Side-chain substitutions in a minibinder against a DUF2158 protein

The target is a DUF2158 domain-containing protein from Pseudomonadota.

Target sequence: MNSSNLSTTDNTRPTAAFMRPGDRAKARVTGGVEFRAGDGPMIRIEPDYALELERAEMSMVVSWQEEGHPMNAAVPLVQFEEFVADGRIVIDA

Starting minibinder sequence: MSEREREAIEPILREMIFLMEIFESSRDPERAFRNTIDTIEDLARMQGLSEEIIEALKRIARFLFGIYREILRRRRQ

Structure prediction before any mutation:
């Protein structure tokens, strides 16, 4: 069944678990996120950035723009789901 | 190579191919390739794979990227 206040409280908020490889979605960063891939530099995305998501096999590919520059990164799915669970990323339905 | 290691490597190889296909439309394919290498290393370390296996996976990724670039070059004529 539903939440009586789904529009104000979300007990079934979209998660990456509903996305299969190849699925696309939009999201928004609501609390800043930081992550590093391998020996690469720390990647930081500030709050209020809009994200375009594409589900890969083991990661979520996130795309955004910083000052007009297109940026992208593949975030390991486990880590991406932590950001969603923490409310730092909100996936649009 | 153990069965555990084989099971861990297979999805990483599929991820590698998937990421290359996703980054095909990137305006900066060299940066996208570097991001792929870094991601593969992270995934392999998360699975507990040895440095030897990680380096082999990175060599495979570099090889595949070379093939991908050649295919795109030929299509552009």
């Amino acid at each position: 069944m539903n939440s009586s206040n789904l529009s104000t409280t979300d007990n079934t908020r979209p998660t990456a678990a509903f996305m299969r490889p190849g699925d696309r979605a939009k999201a928004r960063v609501t609390g800043g996120v930081e992550f590093r891939a391998g020996d690469g530099p720390m990647i930081r995305i500030e709050p209020d950035y809009a994200l375009e998501l594409e589900r890969a096999e083991m990661s979520m590919v996130v795309s955004w723009q910083e000052e007009g520059h297109p940026m992208n990164a593949a975030v390991p799915l486990v880590q991406f789901e932590e950001f969603v669970a923490d409310g730092r990323i909100v996936i649009d339905a | 190579m153990s069965e555990r290691e084989r099971e861990a490597i297979e999805p990483i190889l599929r991820e590698m191919i998937f990421l290359m296909e996703i980054f095909e439309s990137s305006r900066d394919p060299e940066r996208a390739f570097r991001n792929t290498i870094d991601t593969i290393e992270d995934l392999a370390r998360m699975q507990g794979l040895s440095e030897e296996i990680i380096e082999a996976l990175k060599r495979i990724a570099r090889f595949l990227f070379g093939i991908y670039r050649e295919i795109l070059r030929r299509r552009r004529q």

All structures and binding effects here are model predictions, and experiments might show something different.

1. The first design makes the substitutions F18Q/I22N/D38L/D42W in the starting binder, our initial incumbent. On binder helix 1, F18 rests against target P21, G22, R55 and A56, and I22 against target E54 and V61. On helix 2, D38 contacts target A37, while D42 only grazes target R36 to G38. The modelled interface deteriorates. The variant cannot be placed reliably on the target. Making F18 and I22 polar may remove useful packing, but their effects cannot be separated from the rest.

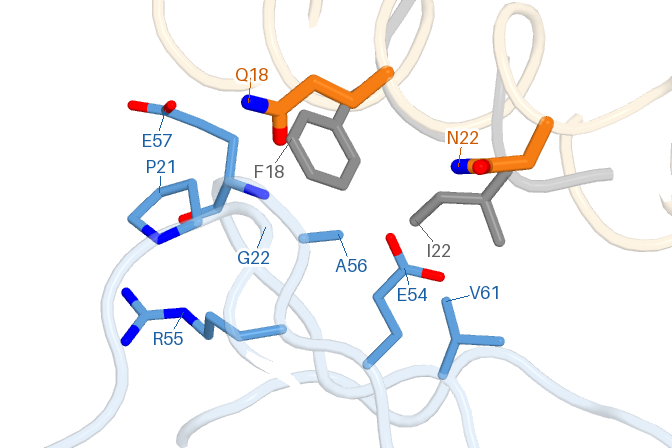
F18Q/I22N overlaid on the incumbent's pose near target P21, G22, E54 to E57 and V61, with old side chains gray, new ones orange and target residues blue. The close-ups each come from a single predicted structure, whose polar contacts are dashed; the text follows the consensus of the predictions, so the two can differ.

2. R31M replaces a helix 2 arginine that hydrogen bonds to the backbone of target N72. There is no clear predicted gain or loss, and the incumbent stays. The variant's placement is uncertain. Since a methionine side chain cannot donate that hydrogen bond, the bond probably contributes little here.

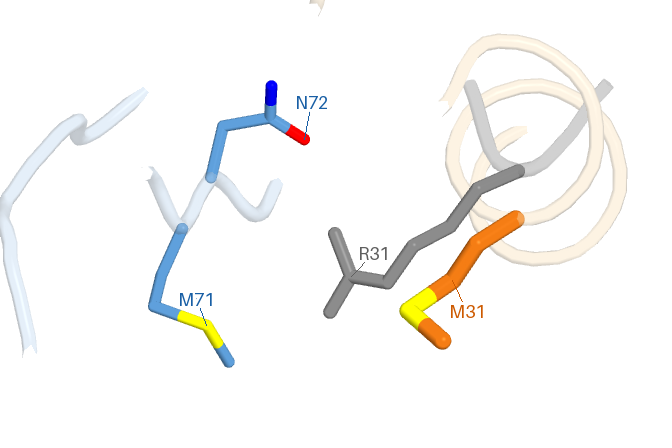
R31M beside target M71 and N72.

3. The next design is E15P/I22W/D38F/E41Q. Binder E15, on helix 1, lies against target E57 and M58, hydrogen bonding to their backbone and to target S59. Binder I22 touches target E54 and V61, D38 touches target A37, and E41 sits near the like charge of target D39. The result is a predicted loss. No dependable pose emerges. Proline removes the glutamate's hydrogen bonds and tends to disrupt helices, making it a plausible cause, though the other substitutions may contribute.

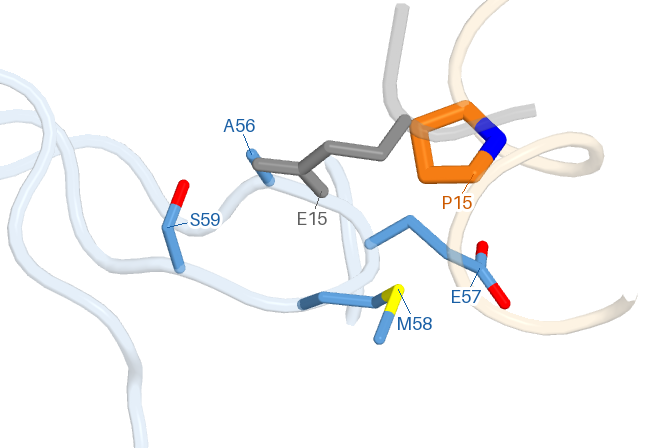
E15P superimposed on the incumbent's pose, with target A56 to S59.

4. P11I/R14Q/D38K/L43H alters helices 1 and 2. Binder P11 contacts target M58, R14 forms a salt bridge with target E57, D38 meets target A37, and L43 lies against target M58 and P76. Relative to the incumbent, the modelled interface deteriorates. The new contacts are too uncertain to read. A polar histidine may suit the nonpolar M58 and P76 surface less well than leucine, but this design does not isolate it.

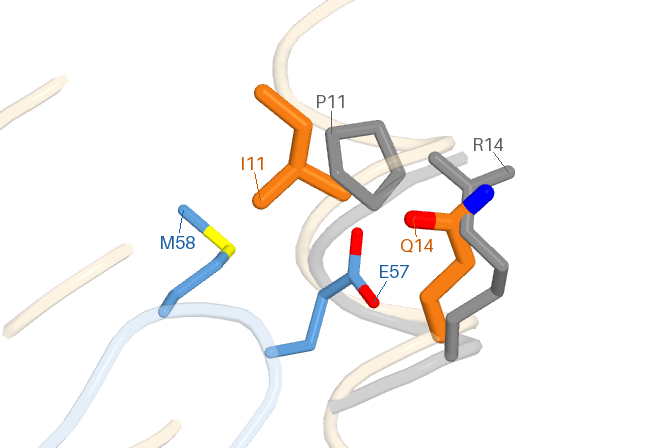
P11I/R14Q laid over the incumbent's pose, beside target E57 and M58.

5. T39V changes a helix 2 threonine that only brushes target A37 and A74. The predicted gain is large, and this design becomes the incumbent. V39 now packs against target A74, while binder F18 loses its contact with target R55. Valine has nearly the shape of threonine, with a methyl in place of the hydroxyl. The likely benefit is a compact nonpolar group facing the target's alanines, whose side chains offer a hydroxyl no partner to replace water.

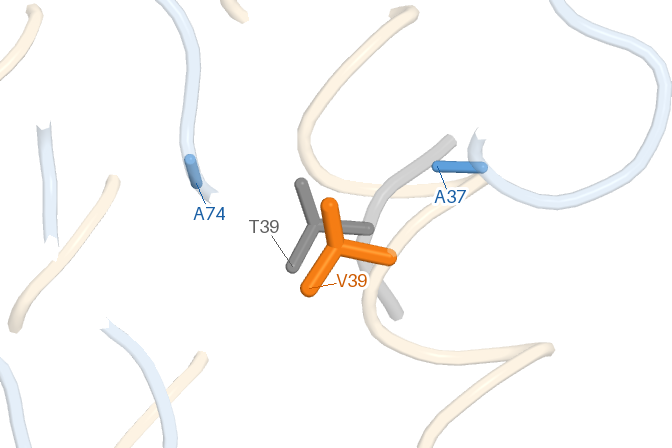
T39V with target A37 and A74.

6. F23Q/R27S/D38G/Q47L is added to the V39 binder. F23, on helix 1, contacts target V61, N72 and A74, and R27, in the following loop, contacts target P70. On helix 2, D38 touches target A37 and Q47 scarcely reaches target M58. The modelled interface improves greatly, and all four substitutions are carried forward. S27 lies against target H69 and P70 and hydrogen bonds to the P70 backbone, including through its own main chain. Q23, G38 and L47 make only glancing contact. Elsewhere, binder E15 gains a hydrogen bond to the target S59 backbone, F18 trades target P21 for E54, R31 meets target P41, and R14 stops packing against target E57. The binder may be settling into a better fit overall, and no single substitution can take the credit.

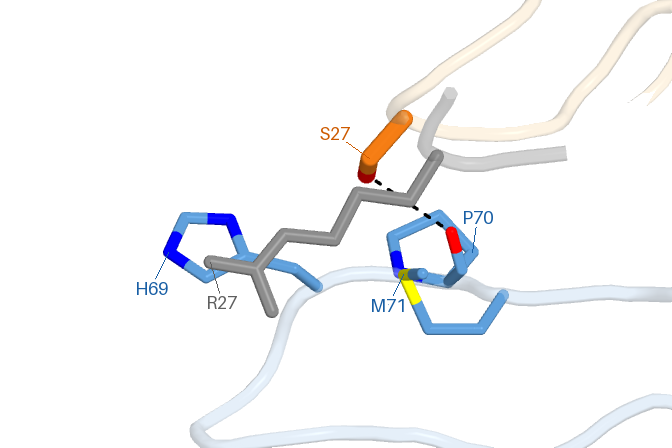
R27S near target H69, P70 and M71, with the previous binder overlaid on the new pose.

7. S27L replaces that loop serine, which touches target H69 and P70 and bonds to the P70 backbone. The modelled interface fares about the same, so the incumbent keeps S27. Leucine still contacts P70 but loses the hydrogen bonds and the H69 contact. Those interactions are therefore unlikely to explain the preceding gain on their own.

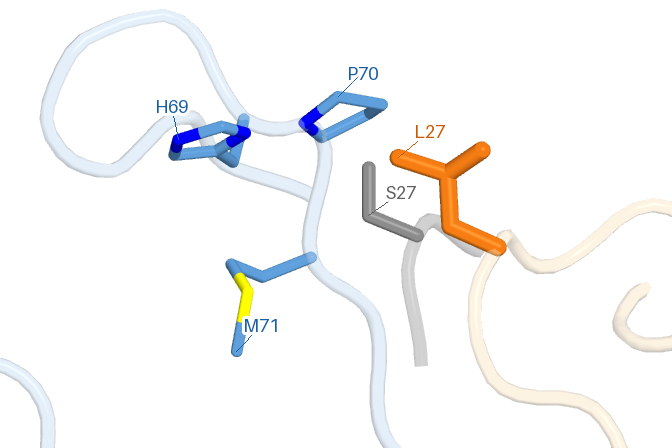
S27L alongside target H69, P70 and M71.

8. E15R reverses a charge on helix 1. The glutamate hydrogen bonds to the backbone of target E57, M58 and S59, but also lies near the negative side chain of E57. A large predicted loss follows. The arginine variant has no trustworthy pose. Backbone NH groups need an acceptor, which a carboxylate supplies and an arginine side chain does not, and this probably matters more than the nearby charge repulsion.

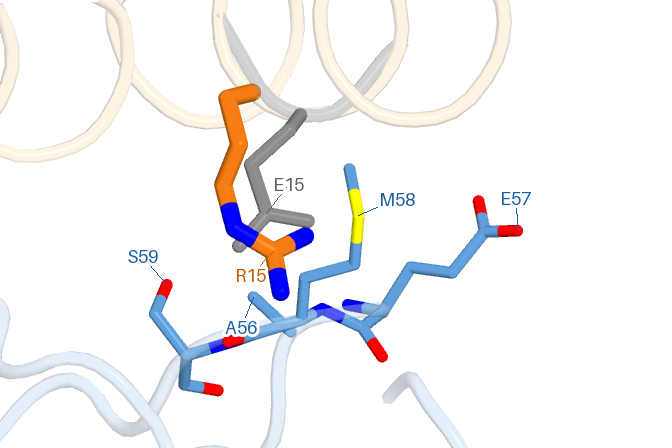
E15R placed on the incumbent's pose, with target A56 to S59.

9. In R14H, the substituted residue is the helix 1 arginine that forms a salt bridge with target E57. The prediction is essentially unchanged, and R14 is retained. Histidine makes no persistent contact with the target. The salt bridge thus seems dispensable, perhaps because water competes well for both charges.

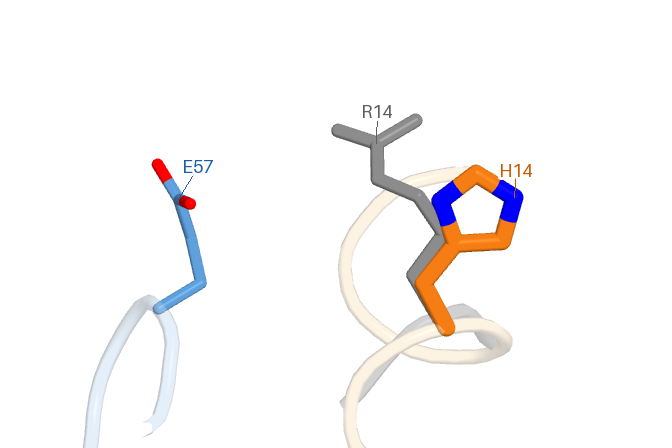
R14H next to target E57.

10. N35V changes a helix 2 asparagine that rests on target P41 and A73 and hydrogen bonds to the backbone of target A74. The modelled interface deteriorates sharply. Where the variant sits is unclear. Valine's side chain cannot hydrogen bond, so a reasonable inference is that this position needs a partner for the target backbone. The residue that suits binder position 39 does not suit the site one helical turn away.

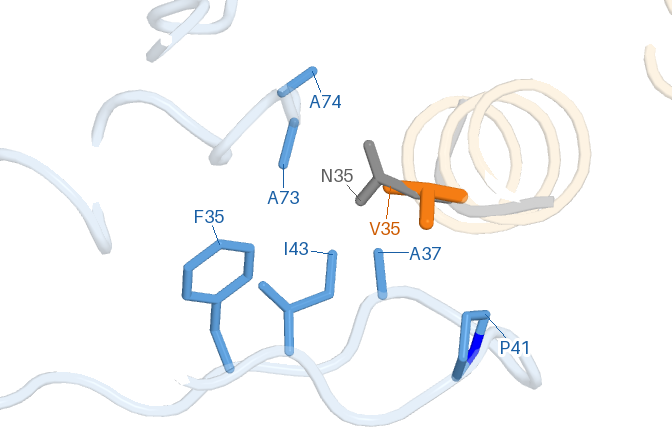
N35V among target F35, A37, P41, I43, A73 and A74.

11. This design combines E15R/L19F/D42E/L43F. Binder E15 bonds to the target backbone from E57 to S59, and L19 touches target A74. On helix 2, D42 contacts target A37 and bonds to the target G38 backbone, while L43 meets target M58. The predicted loss is large, and no reliable arrangement of the complex is found. E15R was already very costly alone, so we learn little about its companions.

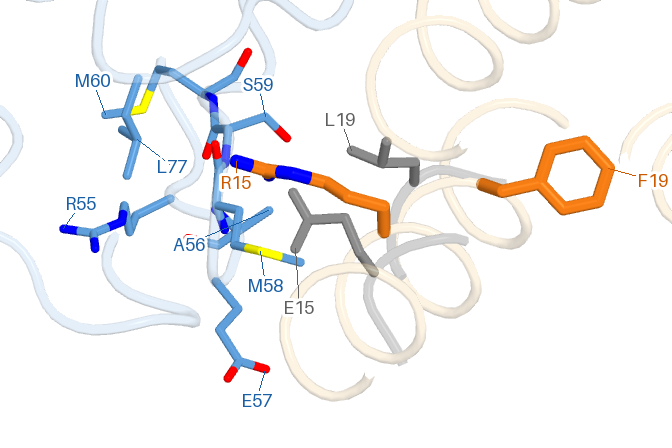
E15R/L19F overlaid on the incumbent's pose, with target R55 to M60 and L77.

12. N35W puts tryptophan in place of the asparagine that contacts target P41 and A73 and bonds to the A74 backbone. It brings a predicted loss. W35 keeps a hydrogen bond to that backbone and spreads over target F35, R36, A37, I43, A73 and A74. Other contacts appear, such as binder M46 with target P76, but binder R31 and R34 leave target P41, and S27 loses its main-chain bond to target P70. Keeping the A74 bond may explain why tryptophan costs less than valine, while its bulk may displace its neighbours. More contact need not mean a better fit.

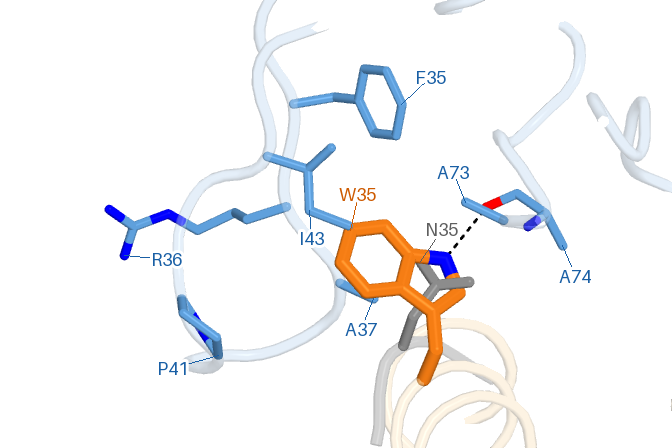
N35W with target F35 to A37, P41, I43, A73 and A74.

13. V39Y enlarges the helix 2 valine that sits against target A37 and A74 in the incumbent. The modelled interface deteriorates greatly. Tyrosine gives up those alanine contacts and reaches target M58, S59 and P76, hydrogen bonding to the M58 backbone, while binder N35 gains contact with target I43. Taken with T39V, this suggests a site for a small nonpolar side chain, whose snug fit a new hydrogen bond cannot replace.

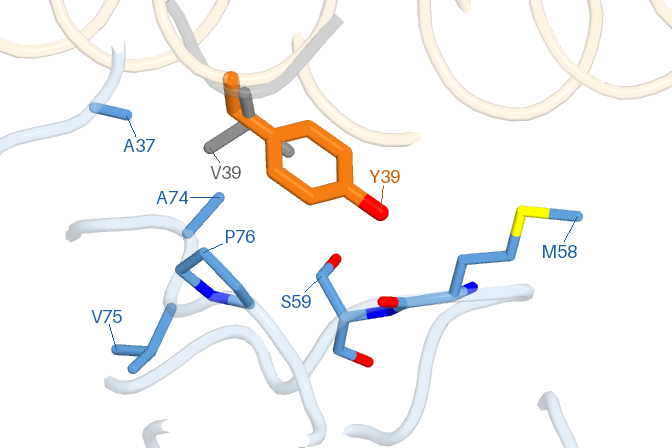
V39Y amid target A37, M58, S59 and A74 to P76.

14. P11A substitutes a helix 1 proline that now only skims target E57 and M58. The modelled interface improves, making this design the incumbent. Alanine touches those residues just as lightly, although binder L47 now packs against target M58. The contacts at position 11 do not explain the gain. Alanine may favor a more regular helix one turn before E15.

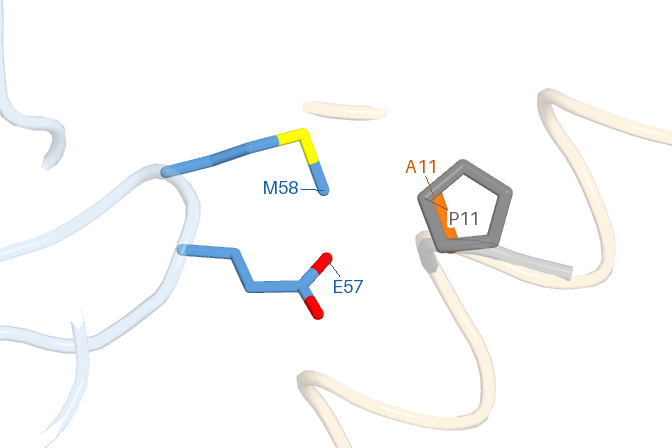
P11A near target E57 and M58.

15. E15L places leucine where the binder's glutamate lies against target M58 and bonds to the backbone from E57 to S59, close to the charge of E57. The outcome is a large predicted loss, with no well-defined pose. Leucine removes the repulsion and could offer packing, but like arginine it has no side-chain acceptor. Both results point to the hydrogen bonds as the glutamate's likely contribution.

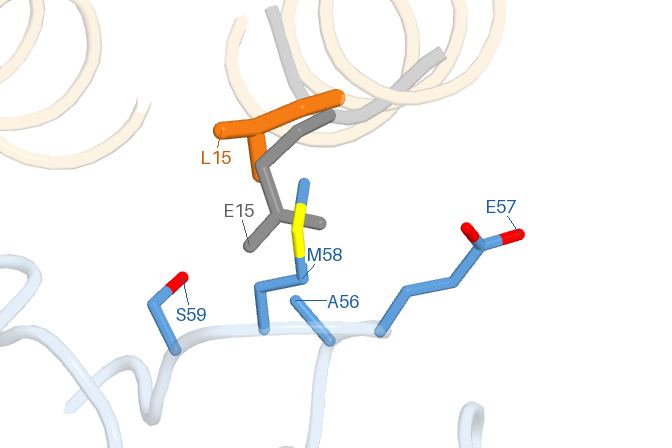
E15L superimposed on the incumbent's pose beside target A56 to S59.

16. Y68F removes the hydroxyl from a helix 3 tyrosine that has no lasting contact with the target. Neither a gain nor a loss is evident in the prediction, and Y68 stays. Phenylalanine also makes no steady contact, consistent with a conservative change outside the interface.

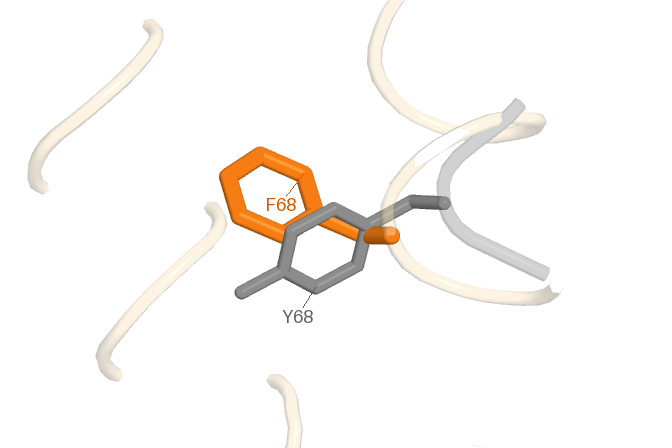
Y68F, with no target residue near enough to be drawn.

17. S26G removes the side chain of a binder loop serine that lightly touches target P70 and N72. The modelled interface holds about level, and the incumbent is kept. Glycine is similarly peripheral, while binder E15 gains packing against target E57 and L47 loses it against target M58. The serine side chain appears to add little.

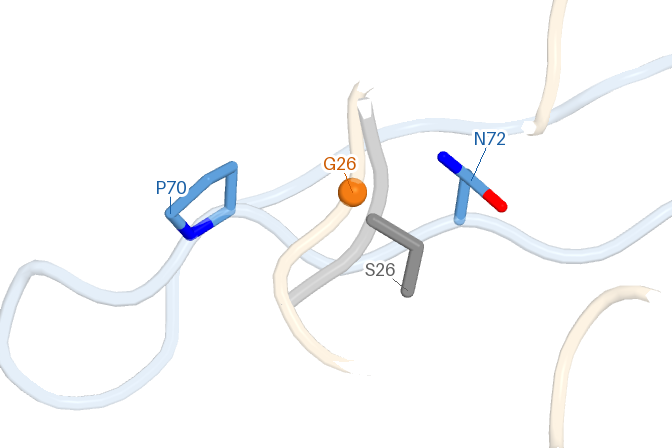
S26G beside target P70 and N72.

The best overall is design 14, which carries P11A/F23Q/R27S/D38G/T39V/Q47L. Its interface is modelled with confidence and represents a large predicted gain over the start.

Final binder sequence: MSEREREAIEAILREMIFLMEIQESSSDPERAFRNTIGVIEDLARMLGLSEEIIEALKRIARFLFGIYREILRRRRQ

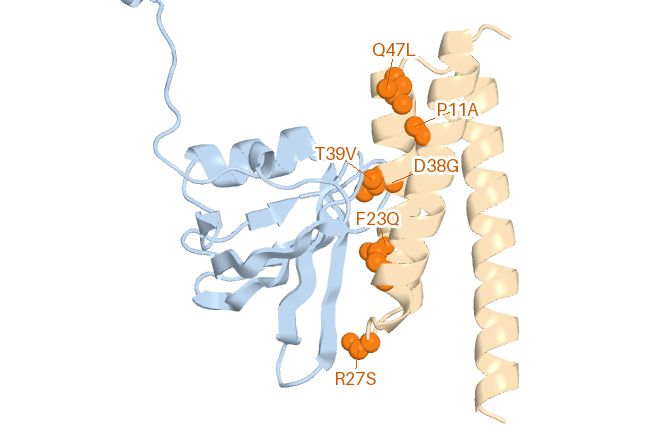
The whole final complex, with the target pale blue, the binder pale orange and side chains that differ from the start as orange spheres.

For this target, the predictions favor a binder that pairs hydrogen bonds to the target backbone with closely fitted nonpolar packing. Binder positions 15, 35 and 39 have the clearest support. They favor glutamate at 15 to accept hydrogen bonds from target E57 to S59, a compact polar asparagine at 35 for the target A74 backbone, and a small nonpolar valine at 39 against target A37, A74 and P76. Alanine is preferred to proline at binder position 11, and Q23, S27, G38 and L47 are supported as a group.

Around these positions, binder F18 and I22 cover target E54 to A56 and V61, L19 meets target A74, and L43 and L47 meet target M58, although none was tested alone. Binder positions 14, 26, 27, 31 and 68 tolerate the single substitutions tried. The predictions argue against trading the acceptor at 15 for a positive or nonpolar side chain, against valine or bulky tryptophan at 35, and against a polar threonine or a large tyrosine at 39.